The target is an ArsR family transcriptional regulator from the Terrabacteria group.

Target sequence: MKEVFYIDRFEQADALLKPQRVEVLRQLAVPKSCTEVGSVLGQSPQRVYYHVKKLVDAGLVTLVSERRVRGIQEGVYQASAQSYWLSPQLVGTVGTRKVQDELSLGYLLNLVEEVHDDLARIDGGPTLGVSGEIRLPQGNRKAFLDDLRTTLQELFARHGGAEGEAFRLAVACYPKETADD

Starting minibinder sequence: MKRKVELEDTEDYKAEVVFFEEDGILSAIVLIYDKKSGGLLIVPLGETQEELSKYINKSDDEIAKEAWKNLR

The predicted pose of the binder on its target:
């Protein structure tokens, strides 16, 4: 495992800079299988493998051995480095893309699927559902979404804690074309 | 969700820690921006989920004080 990995492609930076993949990558500072990582993170091995595959494709994780457990072959993976260097050119590109990542349609579609699956498992009583529409002048769209992001970050910082009941907050804001009346 | 806390801002570099939460998984990275080259060093923070939960509930001053100590 290297001390510093030099990232020279945007795809590598993009693969790294996702919350779930950062934690998967941290767990793989020591060689682990997807089952072992899943145990630590409370995630299925298949869900962990999805992230591990993205990291392997980006060169940020390597398959270091294979092991047979009850007749099933499983891979053992390790992070390629302890830290990551982005060139000045990539820093500019990643910064722009990272700000817009929460606005991407792909991210939003995945969020909706996850919320749907979560709600299907709840045996009752979600406490708050909010829906509304807003008309935004073209020049105000970015400002509104930035203000929304900041407001939610401040709300979490002000109220969040390690103790108490766990709640998930998911927010989707997207252009709505009124095709049917 | 993201939370950013400035750790240090010197003539040579700027350091901050960023906390993420997605799908109930907390993550944290230390970002060290090299002012001379314009490059960025990214260091995943080696804490447990329980320890990361404690960090995100602390004030910015407390986080800056403790996160810098944990970088070694």
């Amino acid at each position: 495992m290297k001390e510093v990995f030099y990232i020279d492609r945007f795809e590598q930076a993009d693969a790294l800079l996702k919350p779930q993949r950062v934690e998967v990558l941290r767990q793989l500072a020591v060689p682990k299988s997807c089952t072992e990582v899943g145990s630590v993170l409370g995630q299925s091995p298949q869900r962990v493998y999805y992230h591990v595959k993205k990291l392997v494709d980006a060169g940020l994780v390597t398959l270091v051995s294979e092991r047979r457990v009850r007749g099933i072959q499983e891979g053992v993976y390790q992070a390629s480095a302890q830290s990551y260097w982005l060139s000045p050119q990539l820093v500019g590109t990643v910064g722009t893309r990272k700000v817009q990542d929460e606005l991407s349609l792909g991210y939003l579609l995945n969020l909706v699927e996850e919320v749907h699956d979560d709600l299907a498992r709840i045996d009752g009583g979600p406490t708050l559902g909010v829906s509304g529409e807003i008309r935004l002048p073209q020049g105000n769209r970015k400002a509104f979404l930035d203000d929304l992001r900041t407001t939610l970050q401040e709300l979490f910082a002000r109220h969040g804690g390690a103790e108490g009941e766990a709640f998930r907050l998911a927010v989707a804001c997207y252009p709505k074309e009124t095709a049917d009346d | 969700m993201k939370r950013k806390v400035e750790l240090e801002d010197t003539e040579d570099y700027k350091a901050e820690v960023v906390f993420f939460e997605e799908d109930g998984i907390l993550s944290a990275i230390v970002l060290i921006y090299d002012k001379k080259s314009g490059g960025l060093l990214i260091v995943p923070l080696g804490e447990t989920q329980e320890e990361l939960s404690k960090y995100i509930n602390k004030s910015d001053d407390e986080i800056a004080k403790e996160a810098w100590k944990n970088l070694r």

All structures and binding outcomes described here are computed predictions, not measurements.

If we swap in Leu45Gly, does the binder hold onto the target any differently?

Prediction: Not really; the modelled hold is about the same. This binder loop position only grazes target Arg26 with either residue, so the leucine side chain probably contributes little. The starting design remains the best design so far.

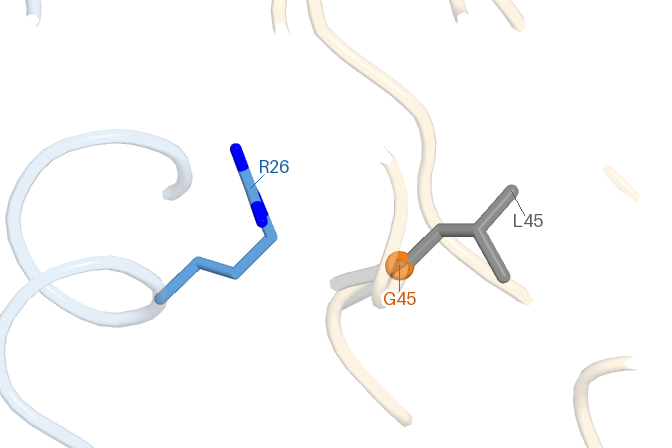
Leu45Gly near target Arg26, with the old binder laid onto the new pose; in close-ups the old side chain is gray, the new one orange and target residues blue. These views use one predicted model apiece and draw its polar contacts as dashes; the text goes by what most predictions agree on, which may be fewer bonds.

Does the Val43His candidate lose or gain affinity relative to the best design so far?

Prediction: It gains predicted affinity. In the binder's fourth strand, valine rests against target Ser83. Histidine hydrogen-bonds to that serine and to the backbone of target Gln82, and also leans on Gln82. The pose shifts, adding a backbone hydrogen bond between binder Glu47 and target Gln27. A polar ring seems to suit these polar neighbours better than valine does. His43 is kept.

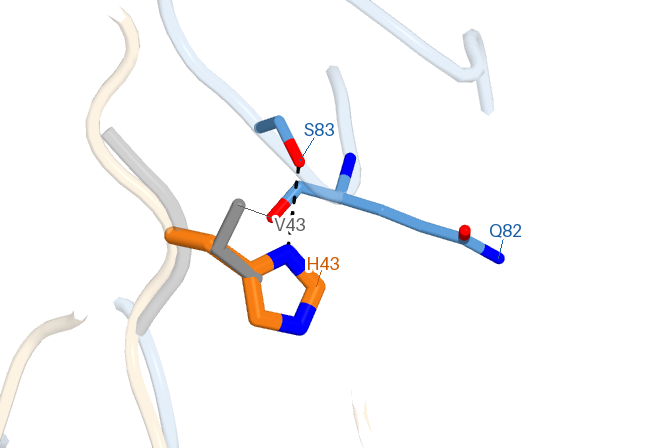
Val43His with target Gln82 and Ser83.

Is the effect of Glu47Lys on affinity positive, negative, or null?

Prediction: Essentially null, as computed. This binder loop residue keeps its backbone hydrogen bond to target Arg26 but loses the one to Gln27. Binder Pro44 and Gly46 also lose contacts with Arg26, and binder Ile25 leaves target Gln43. Bonding through the backbone may explain why reversing the charge matters so little. The mutation is not adopted.

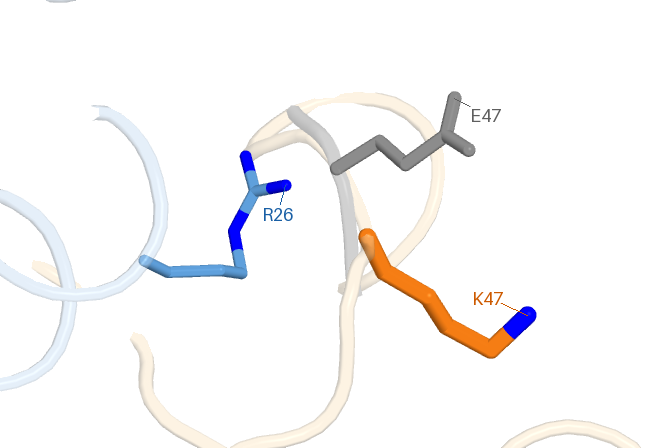
Glu47Lys near target Arg26, with the old binder laid onto the new pose.

Is Phe20Met expected to be affinity-enhancing or affinity-reducing?

Prediction: It is expected to be enhancing. Both side chains lie against target Pro19 from the binder's second strand, so the contacts do not explain the gain. Flexible methionine may simply fit the proline ring better. Met20 is carried forward.

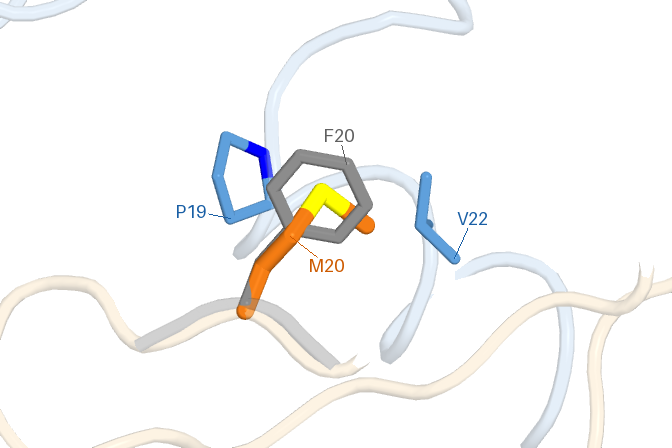
Phe20Met with target Pro19 and Val22, the old binder overlaid on the new pose.

Does the Leu40Met candidate enhance binding to the target?

Prediction: No, modelled binding is about unaltered. Position 40, in the binder's fourth strand, pairs backbone to backbone with target Leu86. Methionine preserves that hydrogen bond and reaches target Val91, but the added nonpolar contact brings no clear benefit. Leu40 stays.

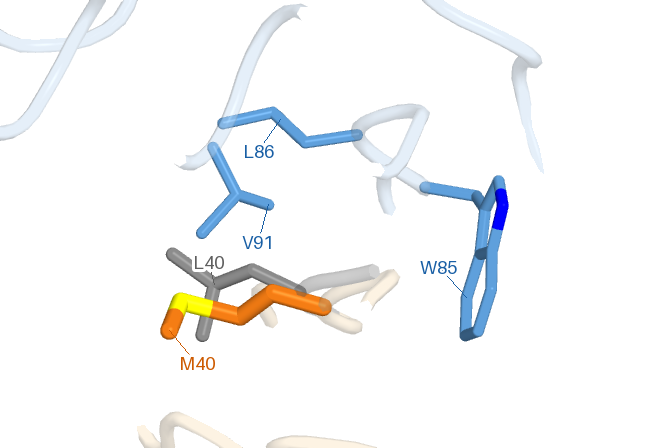
Leu40Met with target Trp85, Leu86 and Val91.

True or false: Pro44Val would cost the binder some of its binding to the target.

Prediction: True, predicted binding falls. Proline, in the binder's fourth strand, sits against target Arg26 and Tyr84. Valine has the backbone NH that proline lacks and bonds to the backbone of target Gln82, but it loses Tyr84. The pose shifts: binder His43 loses its bond to Gln82, and binder Ile25 and Gln49 part from target Gln20 and Leu41, respectively. The new bond apparently cannot repay these losses, and the candidate is dropped.

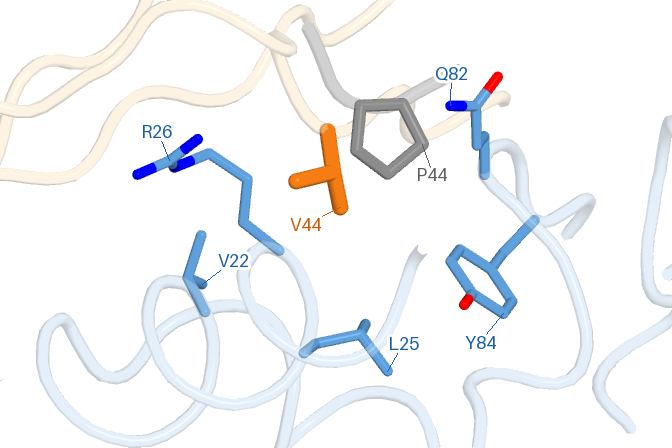
Pro44Val among target Val22, Leu25, Arg26, Gln82 and Tyr84.

If we put in Pro44Ser, does the binder's hold change?

Prediction: Yes, it is predicted to lose much of its hold. Serine hydrogen-bonds with target Gln82, including backbone to backbone, but gives up proline's contacts with target Arg26 and Tyr84. The bonds from binder His43 to Gln82 and from binder Gln49 to target Glu23 also disappear. This site seems to need nonpolar contact that a small polar residue cannot supply. Pro44 stays.

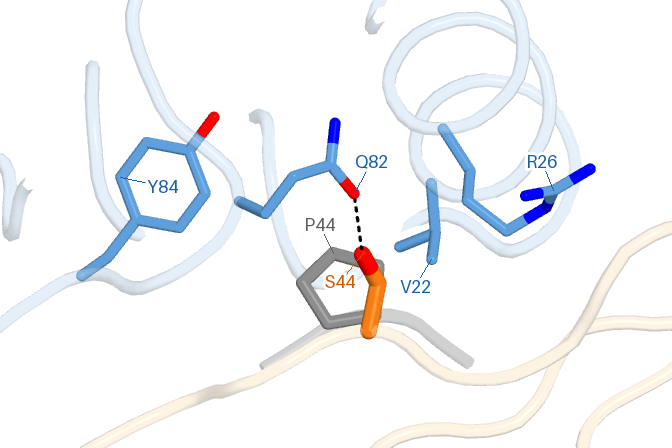
Pro44Ser with target Val22, Arg26, Gln82 and Tyr84.

Compared with the best design so far, does the binder lose or gain affinity with Leu41Val?

Prediction: It loses a great deal of predicted affinity. Leucine in the binder's fourth strand spans target Ser83 and Trp85, whereas valine reaches only Trp85. A new contact between binder Ile29 and target Val22 does not compensate. Valine is shorter and branches next to the backbone, a shape that may fit this surface poorly. The leucine is retained.

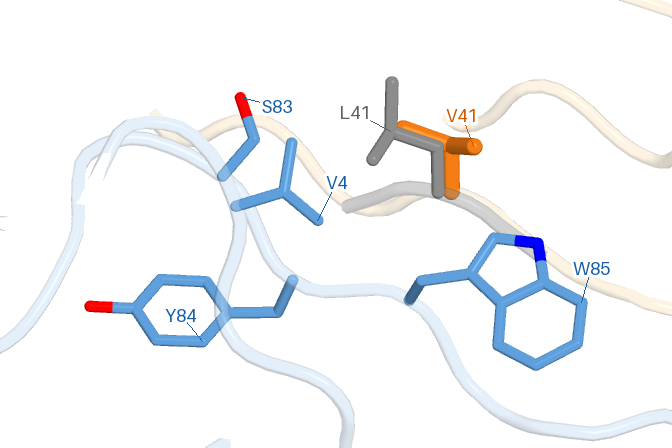
Leu41Val with target Val4, Ser83, Tyr84 and Trp85.

Does Gly39Ser have a positive, negative, or null effect on affinity?

Prediction: The computed effect is negative. Glycine in the binder's fourth strand only skims target Trp85 through Pro88 and Val91. Serine hydrogen-bonds to Trp85 and nestles against it and Pro88, so the contacts do not account for the loss. Perhaps the backbone needs glycine's freedom here. Gly39 stays.

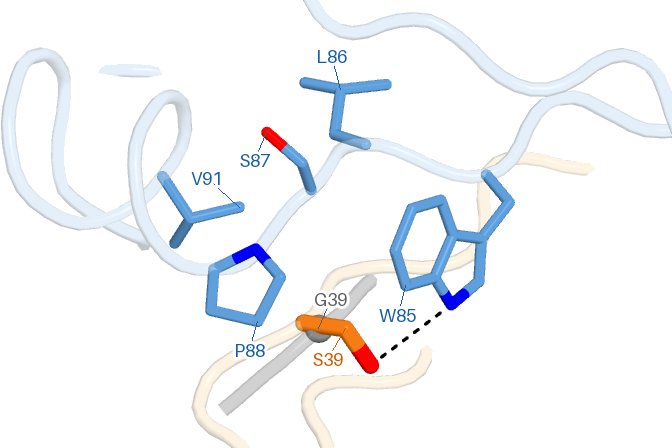
Gly39Ser beside target Trp85, Leu86, Ser87, Pro88 and Val91.

Should we expect Gly38Leu to enhance or reduce affinity?

Prediction: It is expected to reduce it. This glycine, also in the binder's fourth strand, lightly brushes target Pro88 and Val91. Leucine meets target Pro88, Tyr107 and Asn110, while binder Leu40 gains contact with Val91. The added contacts leave the decline unexplained, though a bulky residue might strain the local backbone. The candidate is set aside.

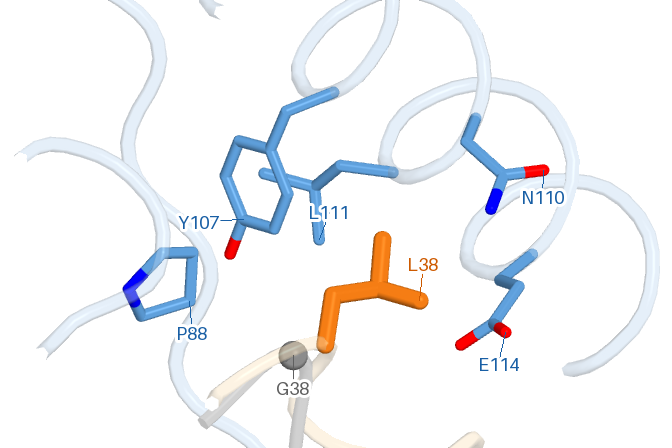
Gly38Leu with target Pro88, Tyr107 and Asn110, the old binder laid onto the new pose.

Does His43Asn enhance the binder's binding to the target?

Prediction: No, it sharply reduces modelled binding. Histidine hydrogen-bonds to target Ser83 and the Gln82 backbone, while asparagine hardly reaches either. Binder Gly46 also loses its bond to target Arg26, and binder Gln49 leaves target Leu41, although binder Ile29 gains target Val22. Polarity alone seems insufficient without histidine's reach and shape. His43 stays.

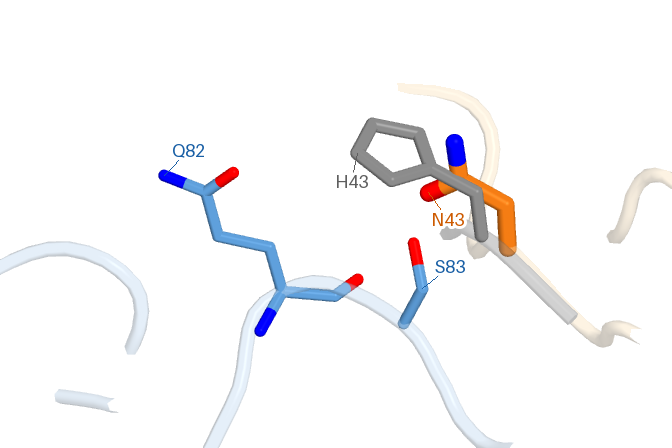
His43Asn with target Gln82 and Ser83.

True or false: Pro44Ile would cost the binder some of its binding.

Prediction: False; it is predicted to gain binding. Isoleucine keeps proline's contacts with target Arg26 and Tyr84, adds Val22 and Leu25, and bonds backbone to backbone with target Gln82. Binder Ile29 also meets Val22, while binder His43 loses Gln82 and binder Gln49 loses target Leu41. Since valine and serine make the same backbone bond and fare poorly, the gain probably comes from filling the largely nonpolar space between the target's helix and strand. Ile44 is kept.

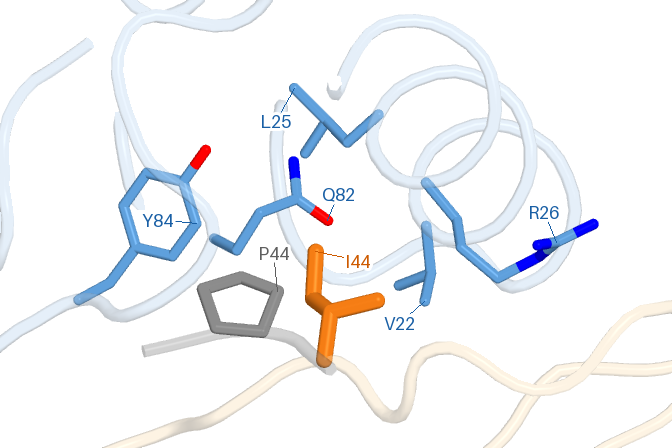
Pro44Ile among target Val22, Leu25, Arg26, Gln82 and Tyr84.

If we swap in Leu45Phe, does the binder grip the target any differently?

Prediction: Not really; the predicted grip is much as before. Like leucine, phenylalanine in this loop scarcely meets target Arg26, and neighbouring binder Gly46 loses its backbone bond to that arginine. With glycine also neutral, side-chain size seems unimportant here. Leu45 stays.

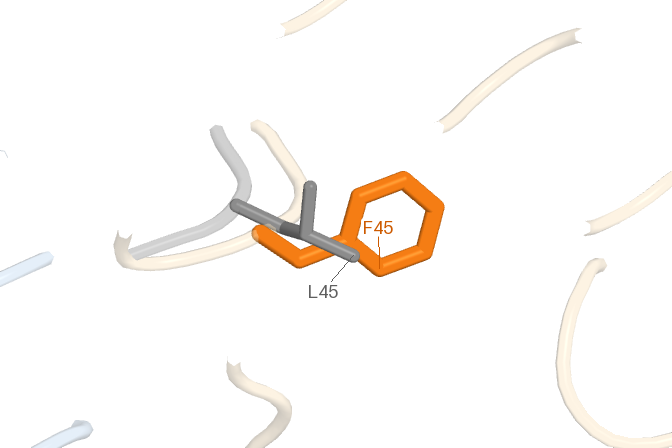
Leu45Phe, with the old binder laid onto the new pose and no target residue close enough to draw.

Does the Glu22Lys candidate lose or gain affinity against the best design so far?

Prediction: It loses predicted affinity. Glutamate in the binder's second strand touches target Pro19 and Gln20. Lysine keeps Pro19, leaves Gln20 and forms a salt bridge with target Glu114. That pairing looks attractive, so the contacts offer no clear explanation; a salt bridge may not repay the cost of taking its charges out of water. Glu22 is retained.

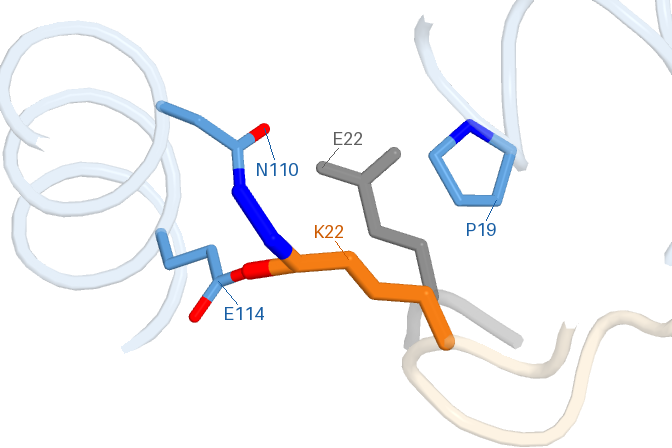
Glu22Lys with target Pro19, Asn110 and Glu114, the old binder overlaid on the new pose.

Is the effect of Leu41Ile on the binder's affinity positive, negative, or null?

Prediction: The computed effect is strongly negative. Leucine lies against target Trp85, but the isoleucine candidate cannot be placed reliably, so its contacts are unknown. Isoleucine matches leucine in size yet branches next to the backbone like valine, which suggests that shape matters at this strand position. The mutation is discarded.

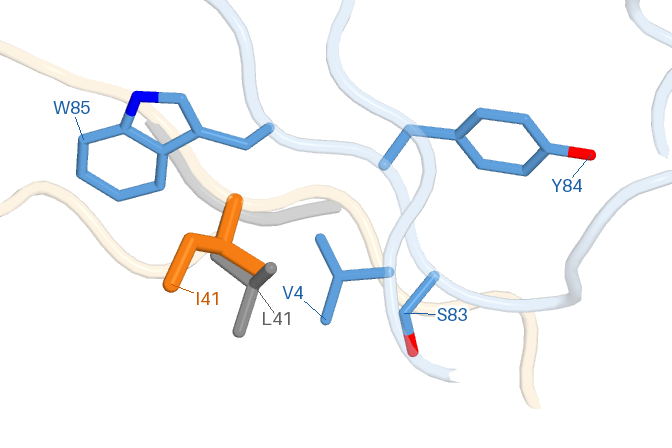
Leu41Ile laid onto the earlier design's pose, with target Val4, Ser83, Tyr84 and Trp85.

Is Gly46Asp expected to enhance affinity or reduce it?

Prediction: It is expected to enhance it. Glycine in this binder loop makes a backbone hydrogen bond to target Arg26, and aspartate replaces it with a salt bridge. Pairing a negative side chain with the arginine plausibly outweighs the loss of the bond between binder Gln49 and target Glu23. Asp46 is carried forward.

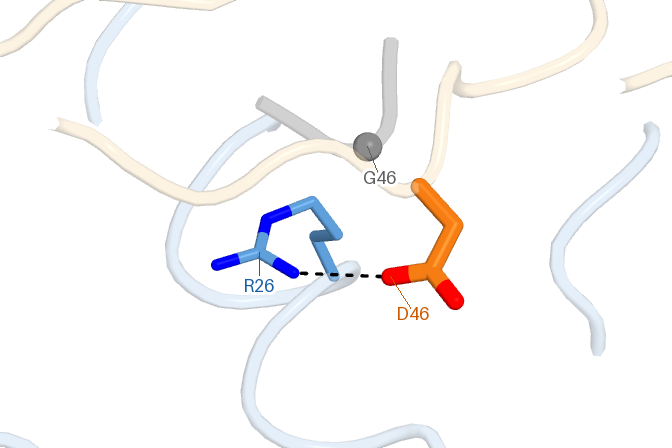
Gly46Asp with target Arg26.

Does the candidate combining Ser27Ala, Ile42Leu and Glu47Lys enhance binding?

Prediction: Yes, it enhances modelled binding. In the binder's third strand, Ala27 trades serine's hydrogen bond to the target Pro19 backbone for nonpolar contact with Pro19, and still touches target Val22. In the fourth strand, Leu42 keeps the backbone bond to target Tyr84 while its side chain moves from target Leu86 to Leu16 and Tyr84. In the loop, Lys47 retains the backbone bond to target Arg26.

Elsewhere, binder Gln49 regains its bond to target Glu23, binder Glu22 and Asp23 lose target Gln20, and binder Ile25 loses target Leu41. A closer nonpolar fit is a possible cause, since Glu47Lys alone is neutral in an earlier design, but no single mutation can be credited. All three are kept.

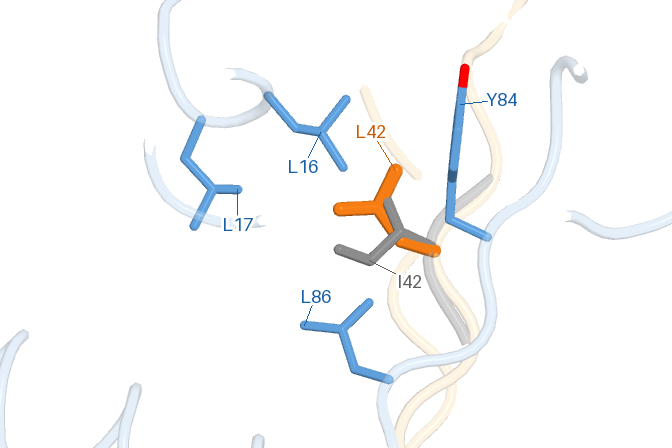
Ile42Leu with target Leu16, Leu17, Tyr84 and Leu86.

True or false: Ile44Met would cost the binder some of its hold on the target.

Prediction: True, and the predicted loss is large. Methionine still meets target Val22, Leu25 and Tyr84 and bonds to the Gln82 backbone, but its side chain leaves target Arg26 for Gln82. Binder Gln49 loses its bond to target Glu23, while binder Glu22 gains a salt bridge with target Lys18. Nonpolar bulk alone seems inadequate, and isoleucine's combination of length and branching may be what fits. Ile44 stays.

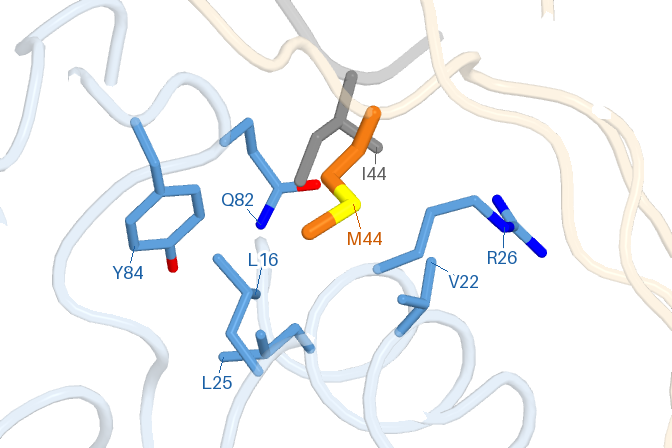
Ile44Met among target Leu16, Val22, Leu25, Arg26, Gln82 and Tyr84.

The best design overall carries Phe20Met, Ser27Ala, Ile42Leu, Val43His, Pro44Ile, Gly46Asp and Glu47Lys. It is predicted to bind far better than the starting design, and its interface is modelled with confidence.

Final sequence: MKRKVELEDTEDYKAEVVFMEEDGILAAIVLIYDKKSGGLLLHILDKTQEELSKYINKSDDEIAKEAWKNLR

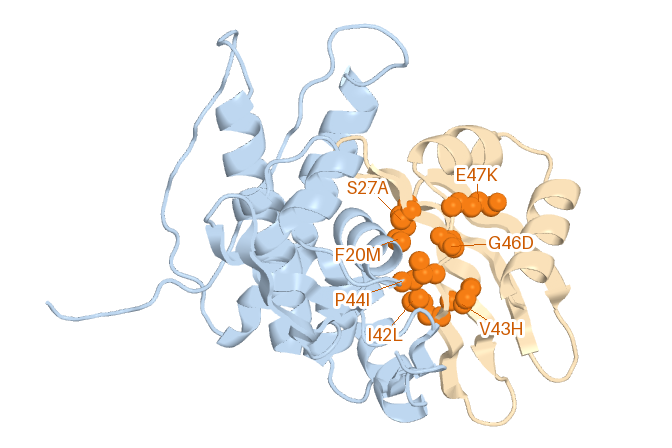
The final complex, with the target pale blue, the binder pale orange and side chains that differ from the start as orange spheres.

For this target, the predictions favor a binder strand whose positions 40, 42 and 44 pair with the backbones of target Leu86, Tyr84 and Gln82. Along that strand they prefer leucine at 41 against target Trp85, histidine at 43 bonding to target Ser83, and isoleucine at 44 among target Val22, Leu25, Arg26 and Tyr84. Around it they favor methionine at 20 against target Pro19 and aspartate at 46 facing target Arg26. Binder Ala27 and Leu42 offer nonpolar contacts, though they are supported only as a set with Lys47.

The binder tolerates the substitutions tried at 40, 45 and 47. The predictions argue against valine or isoleucine at 41, asparagine at 43, serine, valine or methionine at 44, and lysine at 22. They also favor leaving glycine at 38 and 39, where the larger residues tried add contacts yet lower predicted affinity.